Reshaping a nanobody interface against glutathione S-transferase

The target was a glutathione S-transferase from Pseudomonadota, possibly a single domain of it, with this sequence: MREIVTFLELYLELTVRELYPEAFFGGKVSDNVKERQLKLLTRYIPAFARLAKFSPYIAGDTFTLADCAAAVHLPLVSSCTKIIYGKDLLADLPVKDYLKTLSERPSVQKVNADRKANTELMLSRNK

The starting binder was a nanobody: EVQLVESGGGVVQPGGSLRLSCVASRIDVDETPMAWYRQTPGNQRDWLATILPDGEIGYADSVKGRFTVSRDNAKNTVYLQMNSLRPEDTALYYCRDILNNYWGQGTLVTVSS

Predicted starting complex, target first:
């Protein structure tokens, strides 16, 4: 779990962040930086694939904080690499299906339902 | 598919302020990079500001200090607060979902004395 979060933040996110000026912030990134980051990602993404289980959660059969980190970082890695290199470098990993599974998590649905019920109760008492 | 609807444009005097809104549907504005652009006739769209899912924000130098991007996740809306407006800020303003590459139809801002 902690190893996956560290890898997402220090190896995937930190590496693609050098590309964010051109991908997301209206700027330019030099060809040398793009080539360097591609070489790093070509090593780091297979290493991440060996850590990530996707079965169905990132670290195994239990939802953990690593899934919260993956949900933030993986879409940005996919989007950034597609914009900069013309190809989603995560395309060979089951990231799309994994993110769909996270969105269907029953405990997230229950928290949303409880939040709505509490909001209605508070509004009715004040009115 | 994603729909983005900008509003809040209008006519304002130099030095004035406006707040633009971008209401999104079929996406959550806190799950994709959301950006503001503007376009004058005959020119490409110019990037102004982006807010990332984690709340990180960046601005173009031409608007830094005068424009502020924010979002309200409960209303699924991104805002552009524009202060100290100048005639060169006259443009059609667009919001964009960068991840899915969707654009709104734009809202017109005119700054004239």
């Amino acid at each position: 779990m902690r190893e996956i979060v560290t890898f997402l933040e220090l190896y995937l996110e930190l590496t693609v962040r050098e590309l964010y000026p051109e991908a997301f912030f209206g700027g330019k990134v030099s060809d040398n930086v793009k080539e360097r980051q591609l070489k790093l990602l070509t090593r780091y993404i297979p290493a991440f694939a060996r850590l990530a289980k996707f079965s169905p959660y990132i670290a195994g059969d239990t939802f953990t904080l690593a899934d919260c980190a993956a949900a933030v970082h993986l879409p940005l890695v996919s989007s950034c690499t597609k914009i900069i290199y013309g190809k989603d470098l995560l395309a060979d990993l089951p990231v799309k299906d994994y993110l769909k599974t996270l969105s269907e998590r029953p405990s997230v649905q229950k928290v949303n339902a409880d939040r709505k019920a509490n909001t209605e109760l508070m509004l009715s008492r004040n009115k | 598919e994603v729909q983005l609807v900008e509003s809040g444009g209008g006519v304002v005097q130099p030095g004035g302020s406006l707040r633009l809104s971008c209401v999104a549907s079929r996406i959550d504005v806190d799950e994709t990079p959301m950006a503001w652009y503007r376009q004058t006739p005959g020119n490409q769209r110019d990037w102004l500001a982006t807010i990332l899912p984690d709340g990180e924000i960046g601005y173009a130098d031409s608007v830094k200090g005068r424009f502020t991007v924010s979002r309200d996740n409960a209303k699924n809306t991104v805002y552009l607060q524009m202060n100290s407006l100048r005639p060169e800020d006259t443009a059609l303003y667009y919001c964009r979902d960068i991840l899915n590459n969707y654009w709104g139809q734009g809202t017109l801002v005119t700054v004239s004395s």

Residues are numbered sequentially along each chain, not by an antibody scheme. All structures and binding effects described here were predicted by computation, and none was measured in a laboratory.

The starting design sat on a largely nonpolar patch formed by the target's Tyr20, Phe24, Phe25, Gly26 and Leu76, with Arg17 and Ser79 nearby. It used all three of its binding loops, CDR1, CDR2 and CDR3, and the framework residue Trp47. Every swap was made in the binder, and each variant was compared with the current lead, initially the starting design.

The first swap was Leu52Val, in CDR2, where leucine packed against the target's Tyr20, Phe24 and Phe25. In this variant, the predicted interaction with the target was weakened. The pose shifted and valine kept only Phe25, although the binder's Asp54 gained a salt bridge to Arg17. Valine was probably too short to span the aromatic cluster.

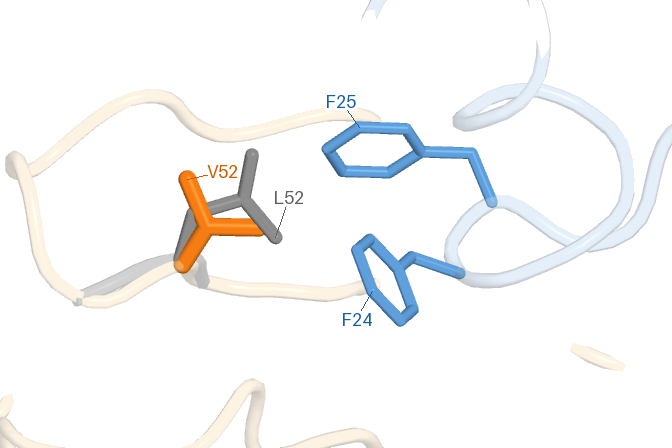
Leu52Val beside the target's Phe24 and Phe25, with the old side chain gray, the new one orange and target residues blue. Throughout, dashed lines are the polar contacts of just the one model drawn; a bond that most other predictions lack is treated as absent in the text.

The next variant combined Pro33Ala, Thr50Gly, Gly58Leu and Leu99His. Pro33 in CDR1 had rested on the target's Phe24 and Leu76, and Leu99 in CDR3 on Ser79. In CDR2, Thr50 had packed on Phe24 and Phe25 and hydrogen-bonded to the Phe24 backbone, while Gly58 grazed Phe25. With these swaps, the binder was expected to bind much less tightly. No reliable pose emerged. Trimming two side chains from around Phe24 may have contributed, but no single swap could be blamed.

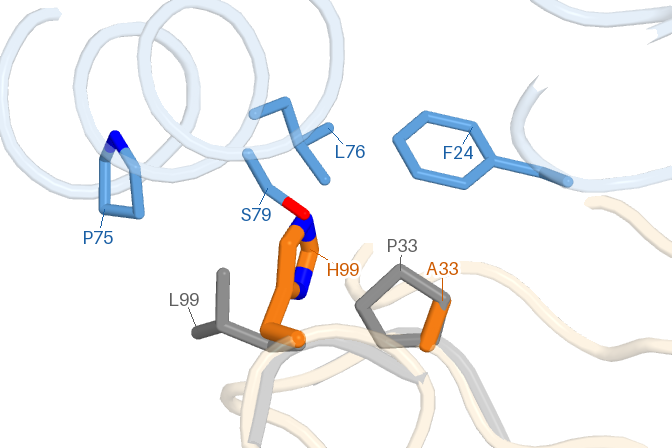
Leu99His and Pro33Ala near the target's Phe24, Pro75, Leu76 and Ser79.

Thr50Asp, Leu52Lys, Pro53Thr and Ile98Met came together. Thr50 and Leu52 had lain on the target's aromatic cluster, Pro53 in CDR2 on Leu76, and Ile98 in CDR3 on Phe24. This variant's predicted affinity decreased. It adopted a different pose, in which Asp50 paired with the target's Arg50, Lys52 sat unfavorably near that same positive charge, Met98 touched Ala49 and Thr53 had no steady partner. Two new charges likely suited the original oily patch poorly.

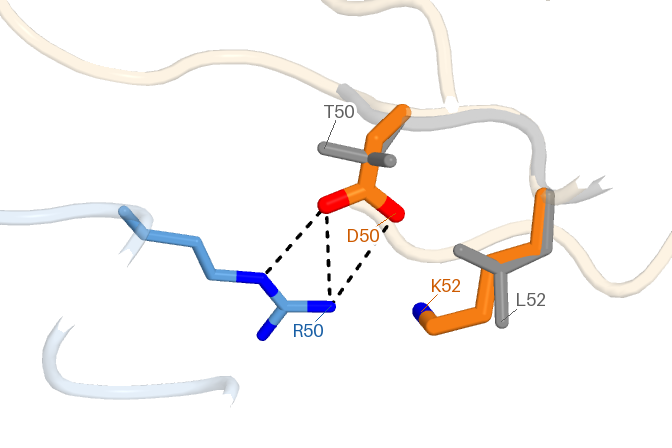
Leu52Lys and Thr50Asp near the target's Arg50.

Another set comprised Pro33Gly, Leu52Phe, Pro53Leu and Asp54Glu. The two prolines and the leucine had together covered the target's aromatic cluster and Leu76, while Asp54 in CDR2 only brushed Arg17. The modelled interaction was greatly weakened. The binder could not be placed with confidence, so any explanation was tentative, but replacing two rigid prolines may have loosened the loops.

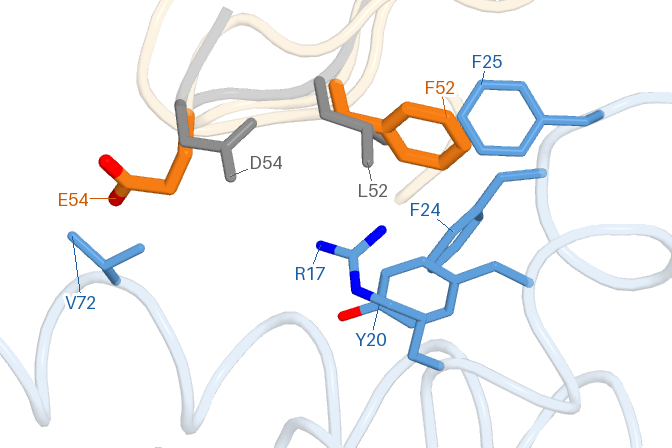
Leu52Phe and Asp54Glu near the target's Arg17, Tyr20, Phe24 and Phe25.

Gly58Pro replaced the CDR2 glycine that lay at the edge of the target's Phe25. With Gly58Pro, the binder was expected to bind less tightly. Proline did pack on Phe25, so the contacts did not explain the loss. Its ring restricts the backbone and may have strained this stretch of chain.

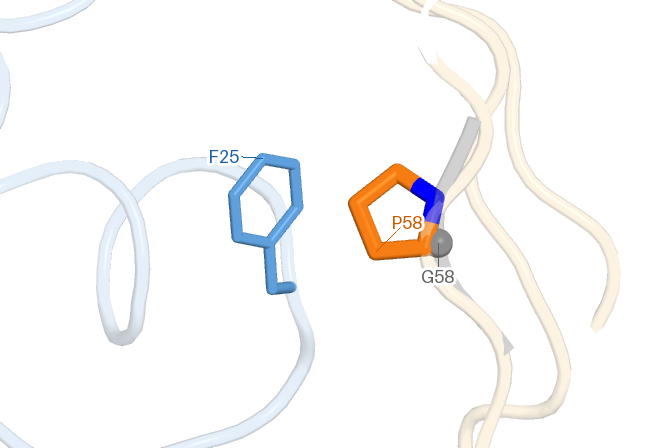
Gly58Pro beside the target's Phe25.

Pro33Met put a long, flexible side chain where proline had touched the target's Phe24 and Leu76. The variant's computed affinity decreased. Methionine reached the same two residues, which suggested that proline's compact shape or rigidity mattered beyond its nonpolar character.

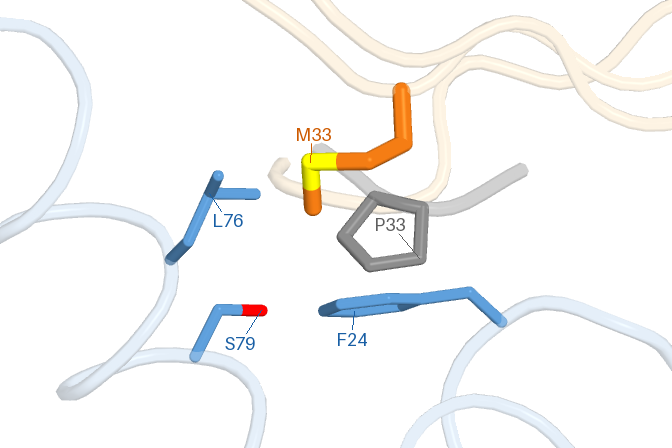
Pro33Met among the target's Phe24, Leu76 and Ser79.

Thr32Ser removed a methyl group from a CDR1 residue with no steady target contact. In this variant, the predicted interaction was essentially preserved. Serine found no partner either, and a new salt bridge from the binder's Glu31 to the target's Lys116 brought no clear benefit. The swap was not kept.

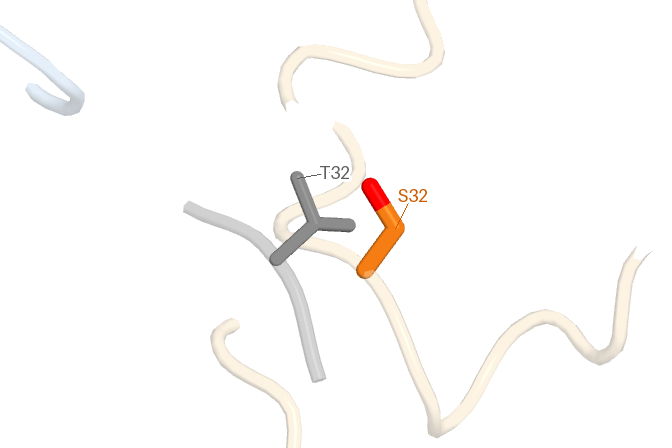
Thr32Ser, with no target residue close enough to be drawn.

Thr50Ile changed only the threonine that packed on the target's Phe24 and Phe25 and hydrogen-bonded to the Phe24 backbone. With this swap, the binder was expected to bind far less tightly. No trustworthy pose was found. Isoleucine branches like threonine but is larger and lacks the hydroxyl, so the position probably needed a small side chain able to make that bond.

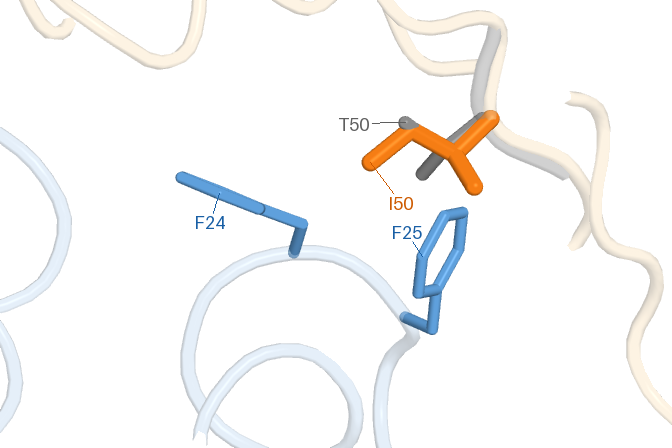
Thr50Ile beside the target's Phe24 and Phe25.

Pro33Ile, Leu52Ile, Glu56Leu and Leu99Ile were then combined. Pro33 and Leu52 had shared the target's Phe24, Leu99 had touched Ser79, and Glu56 in CDR2 had formed a salt bridge with Arg17. Predicted affinity decreased. Ile33 and Ile99 kept the old contacts and the binder's Glu31 paired with Lys116, but Ile52 and Leu56 touched only Phe25. Reduced aromatic coverage and the lost Arg17 bridge were both plausible causes.

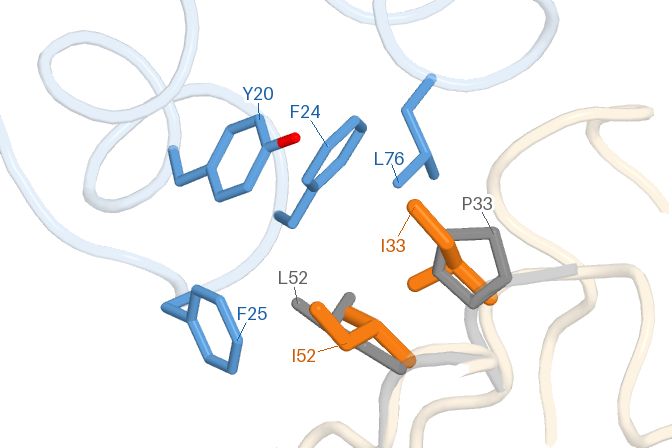
Leu52Ile and Pro33Ile near the target's Tyr20, Phe24, Phe25 and Leu76.

Pro53Thr, earlier part of a group, was now made alone at the proline that packed on the target's Leu76. In this variant, the predicted interaction was strengthened, and it became the current lead. Threonine only skimmed Pro75 and Leu76, but the binder's Leu52 and Asp54 now packed on Leu76, and its Leu99 reached Ile83. Removing the ring may have let CDR2 settle more closely. The earlier group had evidently concealed a useful swap.

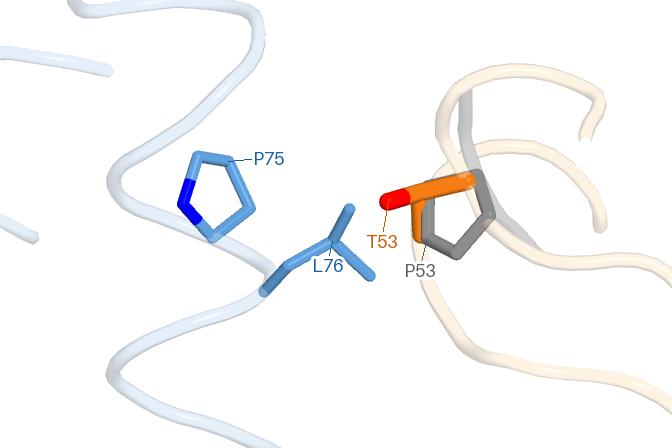
Pro53Thr beside the target's Pro75 and Leu76.

Pro33Arg was made in this lead, where Pro33 rested on the target's Phe24. With Pro33Arg, the binder was expected to bind much less tightly. The model gave no dependable pose. A long, charged side chain was probably hard to accommodate against this nonpolar surface.

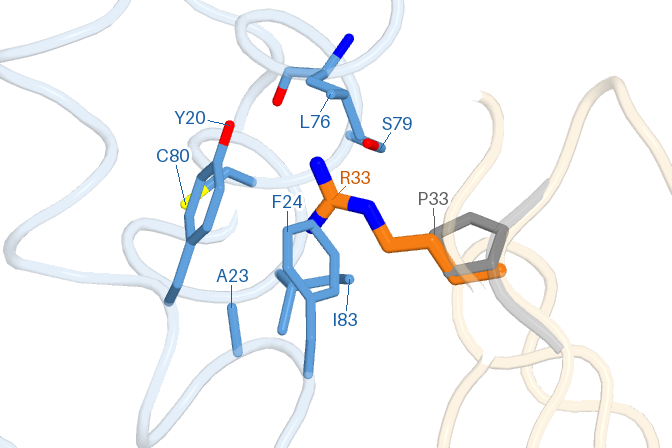
Pro33Arg near the target's Tyr20, Phe24, Leu76 and Ile83.

Ile57Leu altered a CDR2 residue that made only glancing contact with the target's Phe25. The variant's computed affinity was roughly maintained, and the lead was unchanged. Leucine touched Phe25 just as lightly, so the exact branching seemed unimportant at this peripheral position.

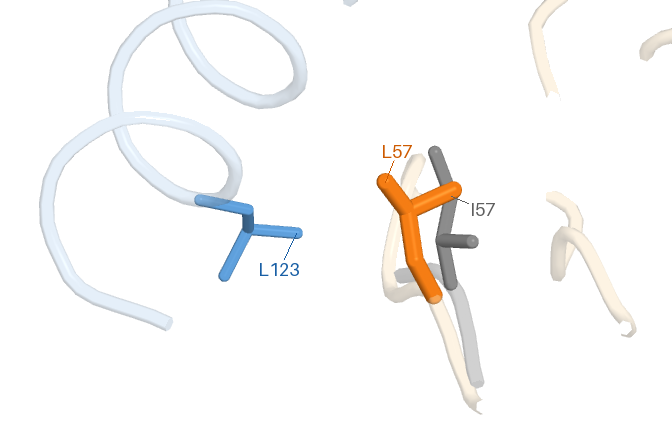
Ile57Leu near the target's Leu123.

Asp54Val removed the charge from a residue now packed on the target's Leu76. In this variant, the modelled interaction was weakened. The pose shifted, and valine touched both Val72 and Leu76. That extra nonpolar contact did not account for the result, though the position may have preferred some polarity.

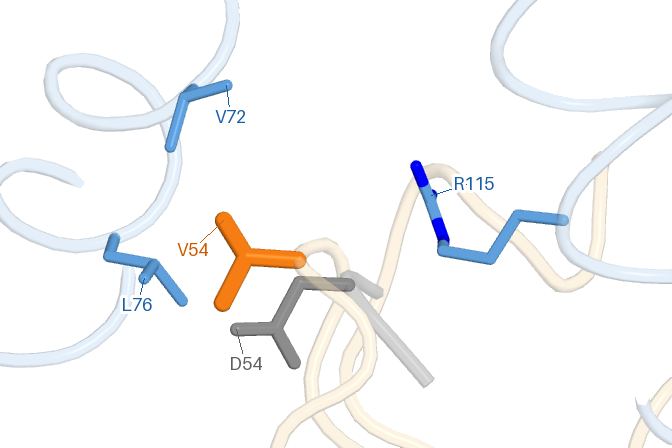
Asp54Val among the target's Val72, Leu76 and Arg115.

Thr50Tyr, Leu52Phe, Asp54Tyr and Glu56Met all fell in CDR2. The old residues had supplied the hydrogen bond to the target's Phe24, the salt bridge to Arg17, and packing on the aromatic cluster and Leu76. With these swaps, the binder was expected to bind far less tightly. No convincing pose remained. Three added rings may have crowded the interface, and both polar links were also at stake.

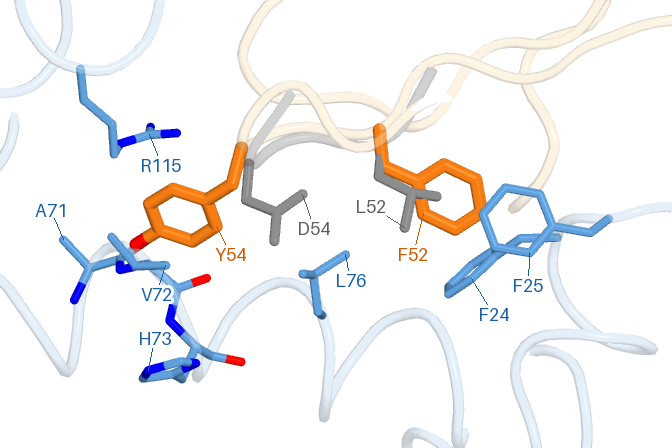
Leu52Phe and Asp54Tyr near the target's Phe24, Phe25, Val72 and Leu76.

Ile98Leu moved the branch point of the CDR3 side chain that packed on the target's Phe24. The variant's predicted affinity increased, and it became the current lead. Leucine still touched Phe24, while the binder's Leu99 lost Ile83. The contacts left the gain unexplained, although a subtly better fit was possible.

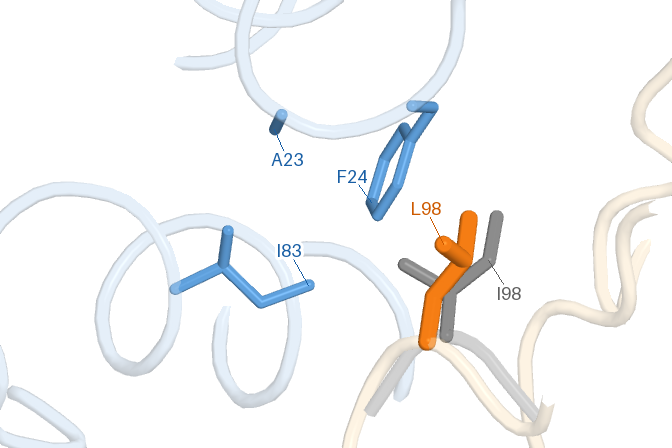
Ile98Leu among the target's Ala23, Phe24 and Ile83.

Glu31Phe, Thr32Ser and Asp54Thr were combined with Leu98Ile, which reversed the previous swap. Glu31 and Thr32 in CDR1 had no steady partners, Asp54 lay on the target's Leu76, and Leu98 on Phe24. The predicted interaction was strengthened, and this variant became the current lead.

In a shifted pose, Phe31 packed on the target's Ala71, Leu102 and Ser103, and Thr54 on Val72. Ser32 remained free, and Ile98 kept Phe24. The binder's Thr53 now packed on Val72 and hydrogen-bonded to its backbone, and Pro33 regained Leu76, while Leu99 left Ser79 and Lys82. The new aromatic contact was a plausible source of the gain, but no variant tested it alone.

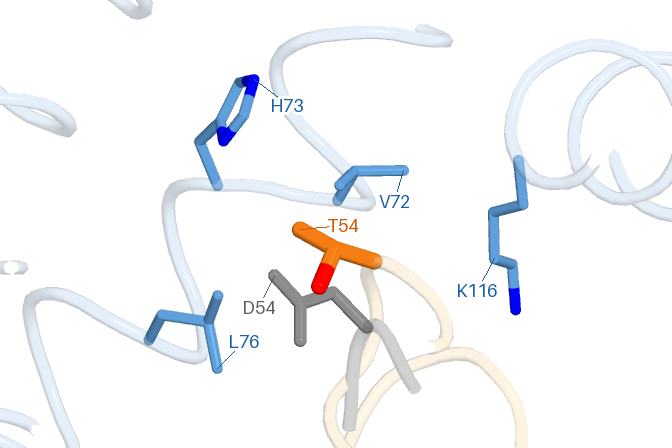
Asp54Thr among the target's Val72, His73, Leu76 and Lys116.

Leu52Pro, Thr53Ile, Gly55Asn and Ile57Gln were then made in CDR2. Leu52 had covered the target's aromatic cluster and Leu76, Thr53 had engaged Val72 and Pro75, Gly55 had grazed Glu120, and the Ile57 backbone had hydrogen-bonded to Lys127. With these swaps, the binder was expected to bind much less tightly.

The pose shifted, and Pro52 kept only the target's Phe25. Ile53 retained Pro75 but traded the Val72 bond for one from its own backbone to Arg115. Asn55 brushed Tyr20 and Leu76, and Gln57 touched Leu123. The binder's Ile98 and Leu99 gained Ile83 and Ser79, but Phe31 lost all its partners. Reshaping CDR2 had apparently dislodged CDR1 as well.

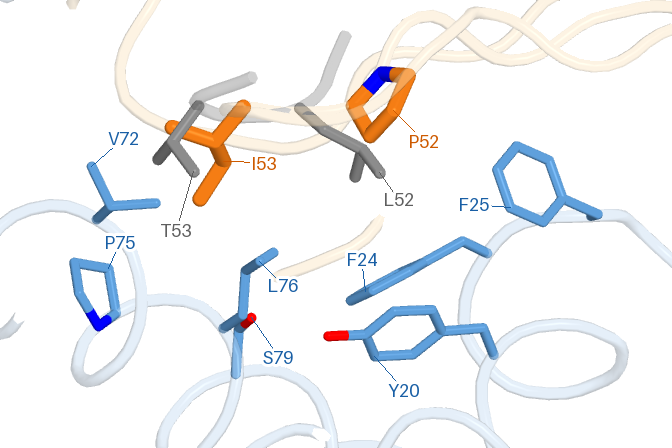
Thr53Ile and Leu52Pro near the target's Tyr20, Phe24, Phe25, Val72 and Pro75.

The best design overall therefore carried Glu31Phe, Thr32Ser, Pro53Thr and Asp54Thr. Its interface was modelled with confidence, and it was predicted to bind far more tightly than the starting design. Its sequence was: EVQLVESGGGVVQPGGSLRLSCVASRIDVDFSPMAWYRQTPGNQRDWLATILTTGEIGYADSVKGRFTVSRDNAKNTVYLQMNSLRPEDTALYYCRDILNNYWGQGTLVTVSS

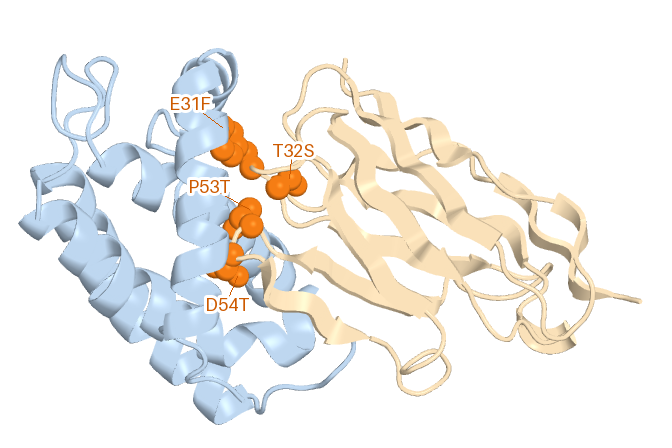
The final complex, with the target pale blue, the binder pale orange and side chains that differ from the start as orange spheres.

For this target, the predictions favored close nonpolar packing around its Tyr20, Phe24, Phe25 and Leu76. On the binder, that meant compact Pro33, Leu52 with its reach across all four residues, Trp47 on Phe25, and isoleucine or leucine at 98. Small hydroxyl-bearing side chains suited positions 50 and 53, where threonines bonded to the target's backbone at Phe24 and Val72. Around this core, the best design paired binder Glu56 with target Arg17 and binder Asp30 with target Lys116. Its Phe31 and Thr54 extended the packing to Leu102 and Val72, although they were supported only as part of a group.

The predictions argued against replacing the binder's Pro33, shortening Leu52, removing the Thr50 hydroxyl, or placing valine at 54 or proline at 58. Combinations that put charges or several bulky rings against the aromatic patch also fared poorly. Positions 32 and 57 tolerated conservative swaps, and an added contact did not by itself mean tighter predicted binding.